Researcher: The target is RpoD, a bacterial sigma factor that directs RNA polymerase to promoters. The sequence may cover just one domain, and the binder is a nanobody.

Target: MIENPVDYTTRIVLREQLDEVLDTLTDREENVLRLRFGLDDGKMRTLEDVGKVFNVTRERIRQIEAKALRKLRQPSRSKPLRDFIED

Starting nanobody: QVQLVETGGGSVQAGDSLTLSCAASERISSFDFLGWYRQVPGKEREPVAALIKFFGVINYADSVEGRFTISRDNAKNTMYLRMSSLKPEDTAVYYCAASLILRSLDDLDYWGQGTQVTVSS

The predicted pose of the binder on its target:
């Protein structure tokens, strides 16, 4: 079943709050997450594709991604997101 | 401990539609990430479509945008990939994947065994 219209409205509000939370990361961490997960354009990319953008190895991108996600999971950084990602 | 089982794969002609199902042994509404991946022999497994609850988004690989749709039925504990306008380059083994806690797009907690999709010209 496709998500209902409320989810579209929630997604618009979440994008604004997502930008604020992502600003707490380093520029590289933020940019890696945006490209990897398609946060701006809805297009997910492979580790290799993102690595080409930043001229680093795919393993380096994997490490950056893992670190960035760990930082975002910390309660003080993830509080705005928690309102939208919890059941 | 969570088991994912893909069904719905098969051989079709270019332009056809096909819907894949992924049945889970546990409640899928609790997951940070639900998604579909595919792998062509000799290449890395790549993300196709994802329902990323952690970020509150539904995203697709560029190559399938506008043609594929991910969805879920929480009552049946099943997620779906509706594939339309199939092309020969969509031929691959398709895997469903899930994580309770999102740590990376490629290191997910649970994976299905895969189902083959073959698209002929």
């Amino acid at each position: 079943m496709i998500e209902n219209p409320v989810d579209y409205t929630t997604r618009i509000v979440l994008r604004e709050q997502l930008d604020e939370v992502l600003d707490t990361l380093t520029d590289r961490e933020e940019n890696v997450l945006r490209l990897r997960f398609g946060l701006d354009d809805g297009k997910m990319r492979t580790l290799e594709d993102v690595g080409k953008v930043f001229n680093v190895t795919r393993e380096r991108i994997r490490q950056i991604e893992a670190k960035a996600l760990r930082k975002l999971r910390q309660p003080s950084r993830s509080k705005p997101l928690r309102d939208f990602i919890e059941d | 401990q969570v088991q994912l089982v893909e069904t719905g794969g098969g051989s079709v002609q270019a332009g056809d539609s096909l819907t894949l199902s992924c049945a889970a042994s546990e409640r899928i509404s609790s997951f940070d990430f639900l998604g579909w991946y595919r792998q062509v022999p000799g290449k890395e497994r790549e993300p196709v479509a994802a329902l990323i609850k952690f970020f509150g988004v539904i995203n697709y690989a560029d190559s399938v945008e506008g043609r594929f749709t991910i969805s879920r039925d929480n009552a049946k504990n099943t997620m779906y990939l509706r594939m339309s306008s199939l092309k020969p380059e969509d031929t691959a083994v398709y895997y469903c994947a899930a994580s309770l806690i999102l740590r990376s797009l490629d290191d997910l907690d649970y994976w299905g065994q895969g189902t083959q999709v073959t698209v002929s010209s």

Where is the site?

Modeller: It is mostly helical. Target Leu18, Phe37, Leu69 and Leu72 form a hydrophobic surface, with Arg36, Glu65 and Arg73 nearby and a loop running through Gly42, Lys43 and Met44. Numbering is sequential along each chain, not an antibody scheme. All structures and binding outcomes here are computed predictions, not measurements.

Researcher: Take Ala50Phe/Gly56Trp, in the binder's CDR2. Ala50 rests against target Met44, and Gly56 grazes target Arg11, Leu14 and Ile85. In what direction does binding change?

Modeller: Predicted binding deteriorates relative to the start. No reliable complex emerges, so the new contacts are unknown. Large rings may crowd these spots, but neither change can be blamed individually.

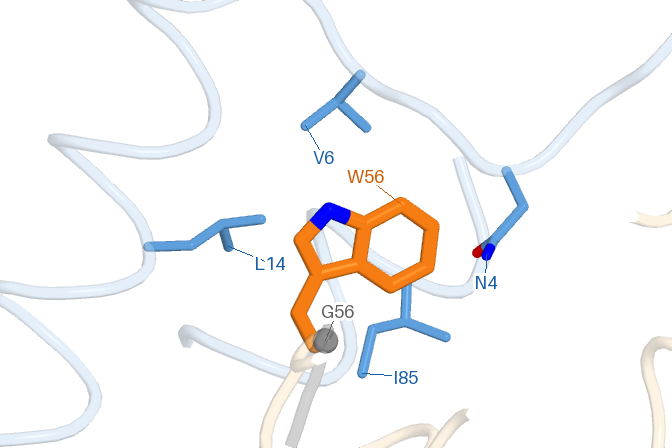
Gly56Trp near target Leu14 and Ile85, with the old side chain gray, the new one orange and target residues blue. Each close-up shows one of several predicted models, with close polar atoms joined by dashes; some don't hold up in repeat predictions, and the text doesn't count them.

Researcher: In Ser29Leu/Phe55His, Ser29 of CDR1 has no lasting target contact, while Phe55 of CDR2 sits among target Leu18, Phe37, Leu39, Leu69 and Leu72. Is binding diminished?

Modeller: Yes, greatly, in the prediction, and the binder cannot be placed with confidence. A polar histidine probably suits that oily pocket poorly, though Ser29Leu could contribute.

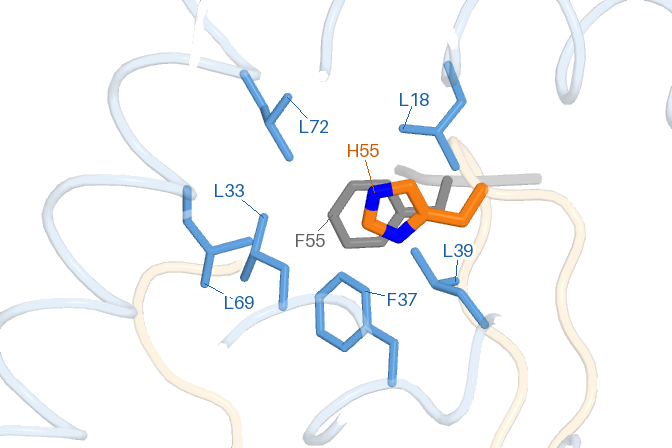
Phe55His among target Leu18, Phe37, Leu39, Leu69 and Leu72.

Researcher: Ser104, in CDR3, lightly brushes target Glu65 and Leu69. Which way does binding move with Ser104Asn?

Modeller: It is predicted to stay about flat, so the starting design stands. Asn104 lies against target Glu65. Elsewhere, binder Asp32 gains a salt bridge to target Arg73, and binder Glu65 loses one to target Lys43. These may offset each other.

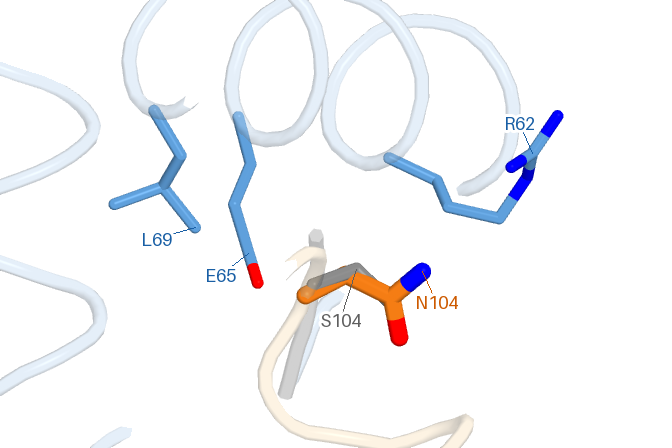
Ser104Asn near target Arg62, Glu65 and Leu69.

Researcher: Leu51Thr/Ile58Leu alters CDR2. Leu51 has no regular target partner, and Ile58 only skims target Glu3 and Arg11. Is the binder likely to be stickier?

Modeller: No, it is predicted to be less sticky, with no dependable binding geometry. Such sparse contacts don't explain that; these residues may help shape the loop.

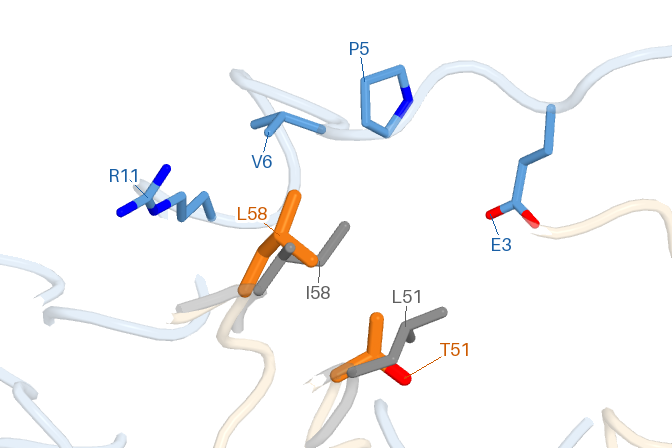
Leu51Thr/Ile58Leu with target Glu3, Pro5, Val6 and Arg11.

Researcher: Asp32, in CDR1, makes no persistent contact with the target. What is the direction of any change with Asp32Glu?

Modeller: Predicted binding improves, making this the best design so far. Glu32 keeps the negative charge on a longer side chain, but it has no persistent partner either, so contacts don't explain the gain.

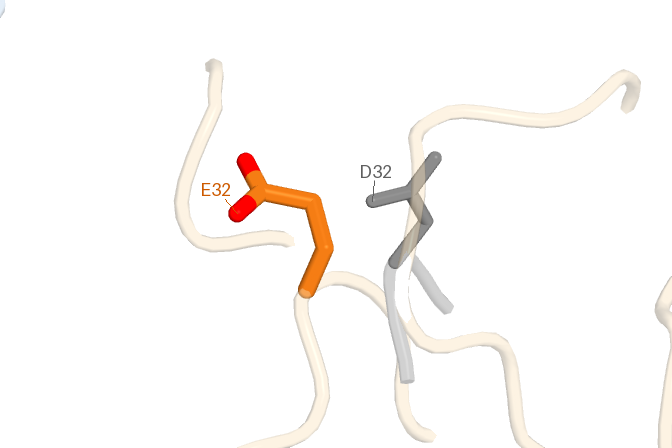
Asp32Glu, with no target residue close enough to draw.

Researcher: With Glu32 carried forward, consider Asp106Glu in CDR3. Asp106 forms a salt bridge with target Arg36. Does binding diminish?

Modeller: Yes, it is predicted to, and Asp106 stays. Glu106 preserves the bridge and also reaches target Leu47, so no missing contact accounts for the drop. The extra length may fit awkwardly in this version of the loop.

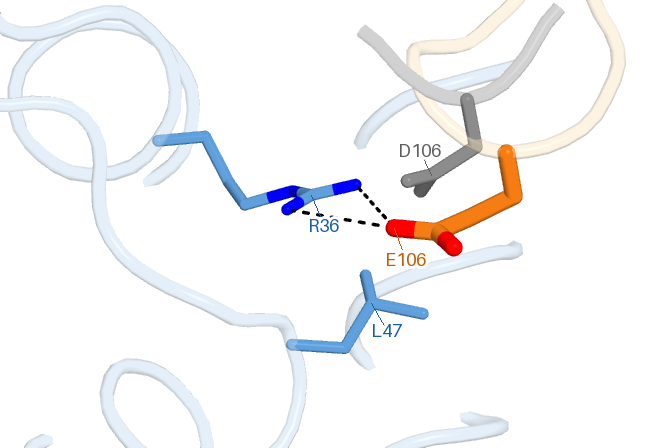
Asp106Glu beside target Arg36 and Leu47.

Researcher: Ser104Tyr/Leu105Gly changes neighbors in CDR3. Ser104 just grazes target Glu65 and Leu69. Leu105 leans on target Arg36 and Phe37, and its backbone hydrogen-bonds to target Glu65. Which direction does binding move?

Modeller: Sharply downward in the prediction, leaving no trustworthy complex. Glycine removes a hydrophobic side chain and may loosen the loop, while tyrosine may be too bulky. Either could be responsible.

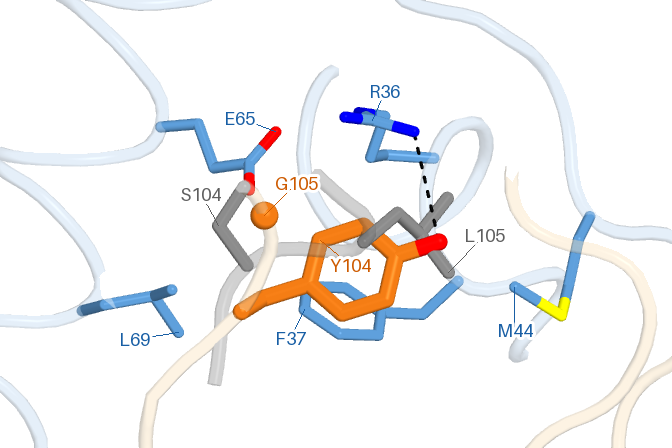
Ser104Tyr/Leu105Gly near target Arg36, Phe37, Glu65 and Leu69.

Researcher: Leu102, also in CDR3, hydrogen-bonds through its backbone to target Arg73. Is Leu102Ser likely to make the binder stickier?

Modeller: No, it is predicted to be far less sticky, and its placement becomes uncertain. Serine has the same backbone atoms, so the side chain probably matters. In the starting design, leucine covers target Phe37 and Leu69, which a small polar group would do poorly.

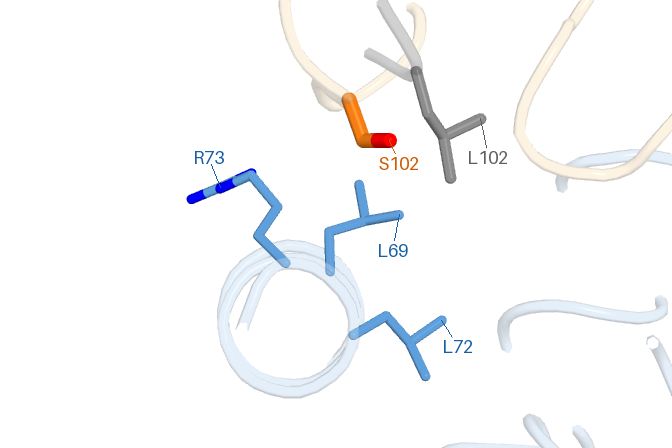
Leu102Ser beside target Leu69, Leu72 and Arg73.

Researcher: In Arg103Gly/Ser104Lys, both original CDR3 residues make only glancing contact, Arg103 with target Leu69 and Arg73, and Ser104 with target Glu65 and Leu69. How does binding change?

Modeller: Predicted binding deteriorates badly, and no convincing arrangement appears. Glycine might make the loop too flexible, or lysine might be repelled by the target's nearby arginines. The variant cannot separate these possibilities.

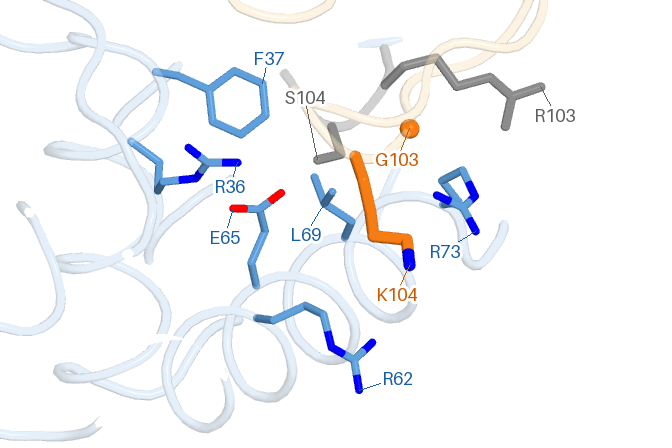
Arg103Gly/Ser104Lys near target Arg36, Glu65, Leu69 and Arg73.

Researcher: Val57 of CDR2 lightly touches target Leu39. Is binding diminished with Val57Ala?

Modeller: Yes, predicted binding falls. Ala57 has no stable target contact, although binder Asp106 now meets target Leu47. Valine's branched side chain may provide useful hydrophobic cover or support the loop.

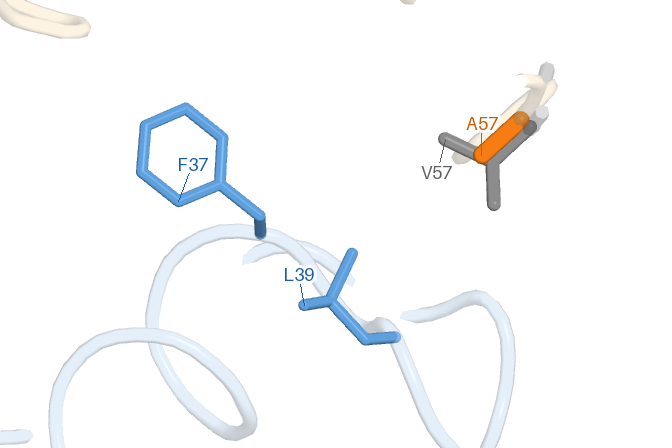
Val57Ala near target Phe37 and Leu39.

Researcher: Take Arg103Gln/Asp106Ser in CDR3. Arg103 brushes target Leu69 and Arg73, and Asp106 has its salt bridge to target Arg36. Which way does binding go?

Modeller: Downward, by prediction. Gln103 skims target Phe37, Leu69 and Arg73, and Ser106 hydrogen-bonds to target Arg36. The binder shifts, with its Glu32 bridging to target Arg82, Phe54 meeting target Val21, and Leu102 resting on target Arg73. Trading a charged pair for a neutral hydrogen bond may cost more than these add, but the second change and the shift leave that uncertain.

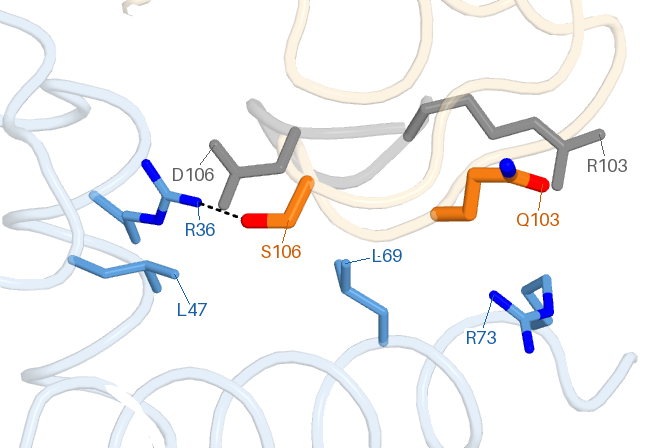
Arg103Gln/Asp106Ser with target Arg36, Leu47, Leu69 and Arg73.

Researcher: Back at Leu102, with its backbone hydrogen bond to target Arg73, is Leu102Phe likely to add stickiness?

Modeller: No, predicted binding is much weaker, with no credible placement. Since serine also fares badly, both size and hydrophobicity seem to matter. A rigid ring may not fit this space.

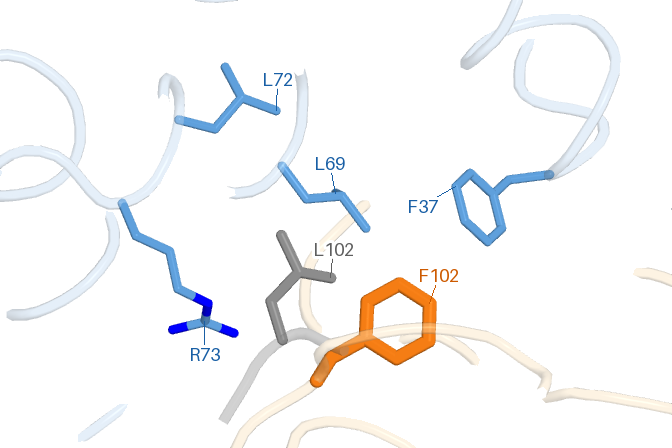
Leu102Phe among target Phe37, Leu69, Leu72 and Arg73.

Researcher: Leu105 contacts target Arg36 and Phe37 and makes a backbone hydrogen bond to target Glu65. What direction does binding take with Leu105Phe?

Modeller: Predicted binding improves, and Phe105 joins Glu32 in the best design so far. The ring keeps target Arg36 and Phe37 and extends to target Met44, though the backbone bond disappears. Binder Ala61 replaces Ala50 against target Met44, Leu102 settles against target Arg73, and Ser104 gains a hydrogen bond to target Arg36. Binder Glu44 loses its bridge to target Arg58, and Asn59 its bond to target Gly38. The broader ring probably fills this patch well enough to outweigh the losses.

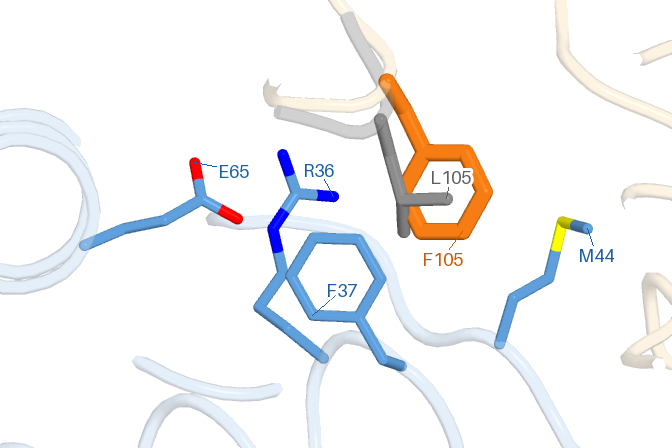
Leu105Phe beside target Arg36, Phe37, Met44 and Glu65.

Researcher: Leu102 now lies against target Leu69, Leu72 and Arg73, retaining its backbone bond. Does Leu102Met diminish binding?

Modeller: No, predicted binding is about the same, and leucine stays. Met102 contacts target Phe37 and Leu69 and keeps the backbone bond, while binder Ser104 loses its bond to target Arg36. Flexible, hydrophobic and close to leucine in size, methionine plausibly fits where serine and phenylalanine do not.

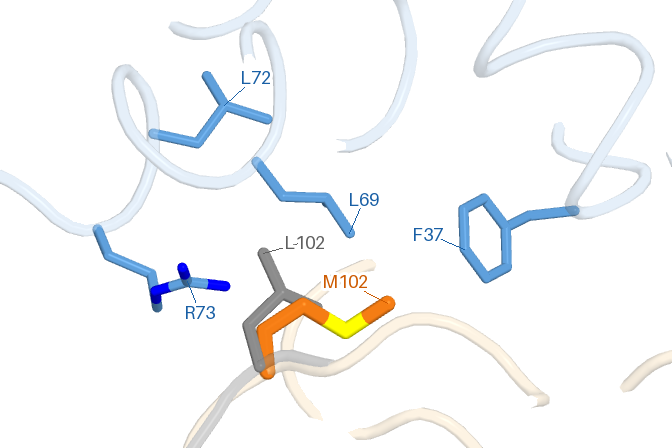
Leu102Met among target Phe37, Leu69, Leu72 and Arg73.

Researcher: In the best design so far, Ser104 hydrogen-bonds to target Arg36 and Glu65. Which way does Ser104Asn move binding here?

Modeller: Steeply downward, in the prediction. Asn104 rests against target Glu65 but makes neither bond. The same change is neutral in the starting design, where serine lacks these bonds, so its cost probably depends on what serine is already doing.

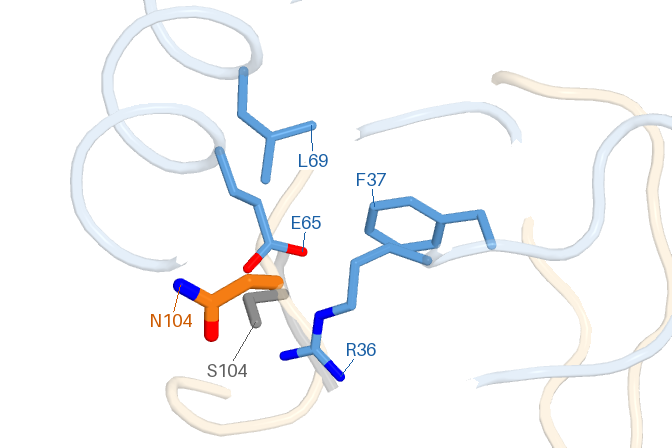
Ser104Asn near target Arg36, Phe37, Glu65 and Leu69.

Researcher: In Gly56Ile/Asp106Glu, Gly56 of CDR2 currently has no consistent target contact. Asp106 bridges to target Arg36 and sits near the like-charged target Glu65. Is this likely to be stickier?

Modeller: Yes, it is predicted to be stickier, and both changes enter the best design so far. Ile56 nestles against target Leu14 and Leu18. Glu106 keeps the bridge and adds target Leu47, still near target Glu65. Binder Phe54 takes over target Leu18 from Phe55, which gains target Leu69. Binder Asn59 meets target Phe37, and Ser104 loses both hydrogen bonds.

Isoleucine may cover those leucines without tryptophan's bulk. Asp106Glu alone lowers predicted binding in an earlier design, which points toward Ile56, but the surroundings differ and no variant isolates it.

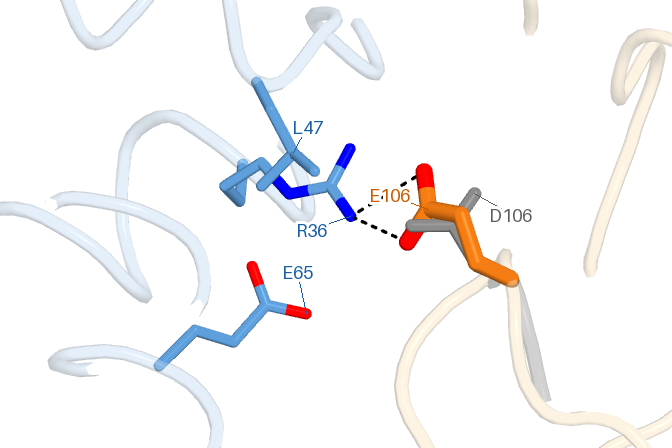
Asp106Glu beside target Arg36, Leu47 and Glu65.

Researcher: Consider Leu100Phe/Ser104Asn in CDR3. Leu100 has no sustained target contact, and Ser104 now simply rests against target Glu65. Does binding change in either direction?

Modeller: No real change is predicted, so neither is kept. Phe100 finds no lasting partner, and Asn104 touches target Glu65 as serine does. This fits the idea that asparagine is tolerated when serine has no hydrogen bonds to lose, though Leu100Phe could mask an effect.

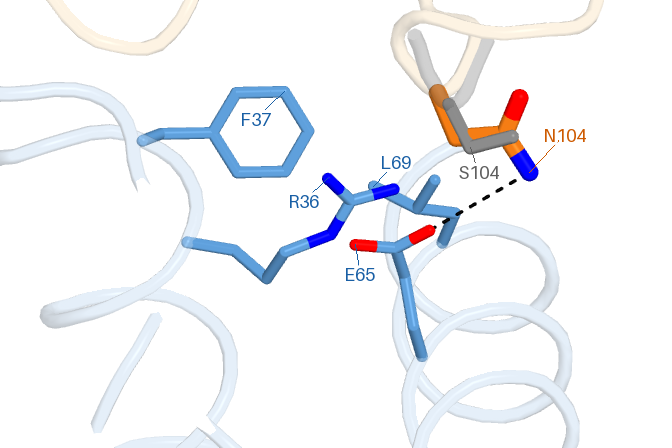
Ser104Asn with target Arg36, Phe37, Glu65 and Leu69.

Researcher: Which design is best overall?

Modeller: The one carrying Asp32Glu/Gly56Ile/Leu105Phe/Asp106Glu. Its predicted binding is far better than the start's, with a confidently modelled interface.

Final nanobody: QVQLVETGGGSVQAGDSLTLSCAASERISSFEFLGWYRQVPGKEREPVAALIKFFIVINYADSVEGRFTISRDNAKNTMYLRMSSLKPEDTAVYYCAASLILRSFEDLDYWGQGTQVTVSS

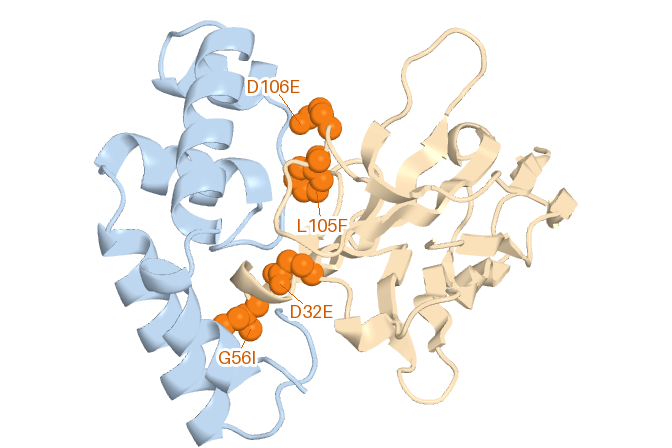
The final complex, with the target pale blue, the binder pale orange and side chains that differ from the start as orange spheres.

Researcher: What does this target want from a binder?

Modeller: The predictions favor hydrophobic side chains matched to the available space. In CDR2, Phe54, Phe55, Ile56 and Val57 cover the target's leucine-rich surface, with Ile52 and Phe55 against target Phe37. In CDR3, they favor leucine or methionine at 102, by target Leu69 and Arg73, and phenylalanine at 105, across target Arg36, Phe37 and Met44.

Around these, they favor an acid at binder 106 for target Arg36, serine as the safest choice at 104, and glutamate at 32 for reasons the contacts leave open. The binder's framework also holds the target's loop, through Tyr60 backbone bonds to target Gly42 and Met44 and an Asp62 salt bridge to target Lys43.

They argue against serine or phenylalanine at binder 102 and alanine at 57. Less certainly, because these come from paired changes, avoid histidine at 55, glycine at 103 or 105, large rings at 50, 56 or 104, and lysine at 104. Recheck each change whenever the design around it changes, since the same substitution can be harmless in one setting and costly in another.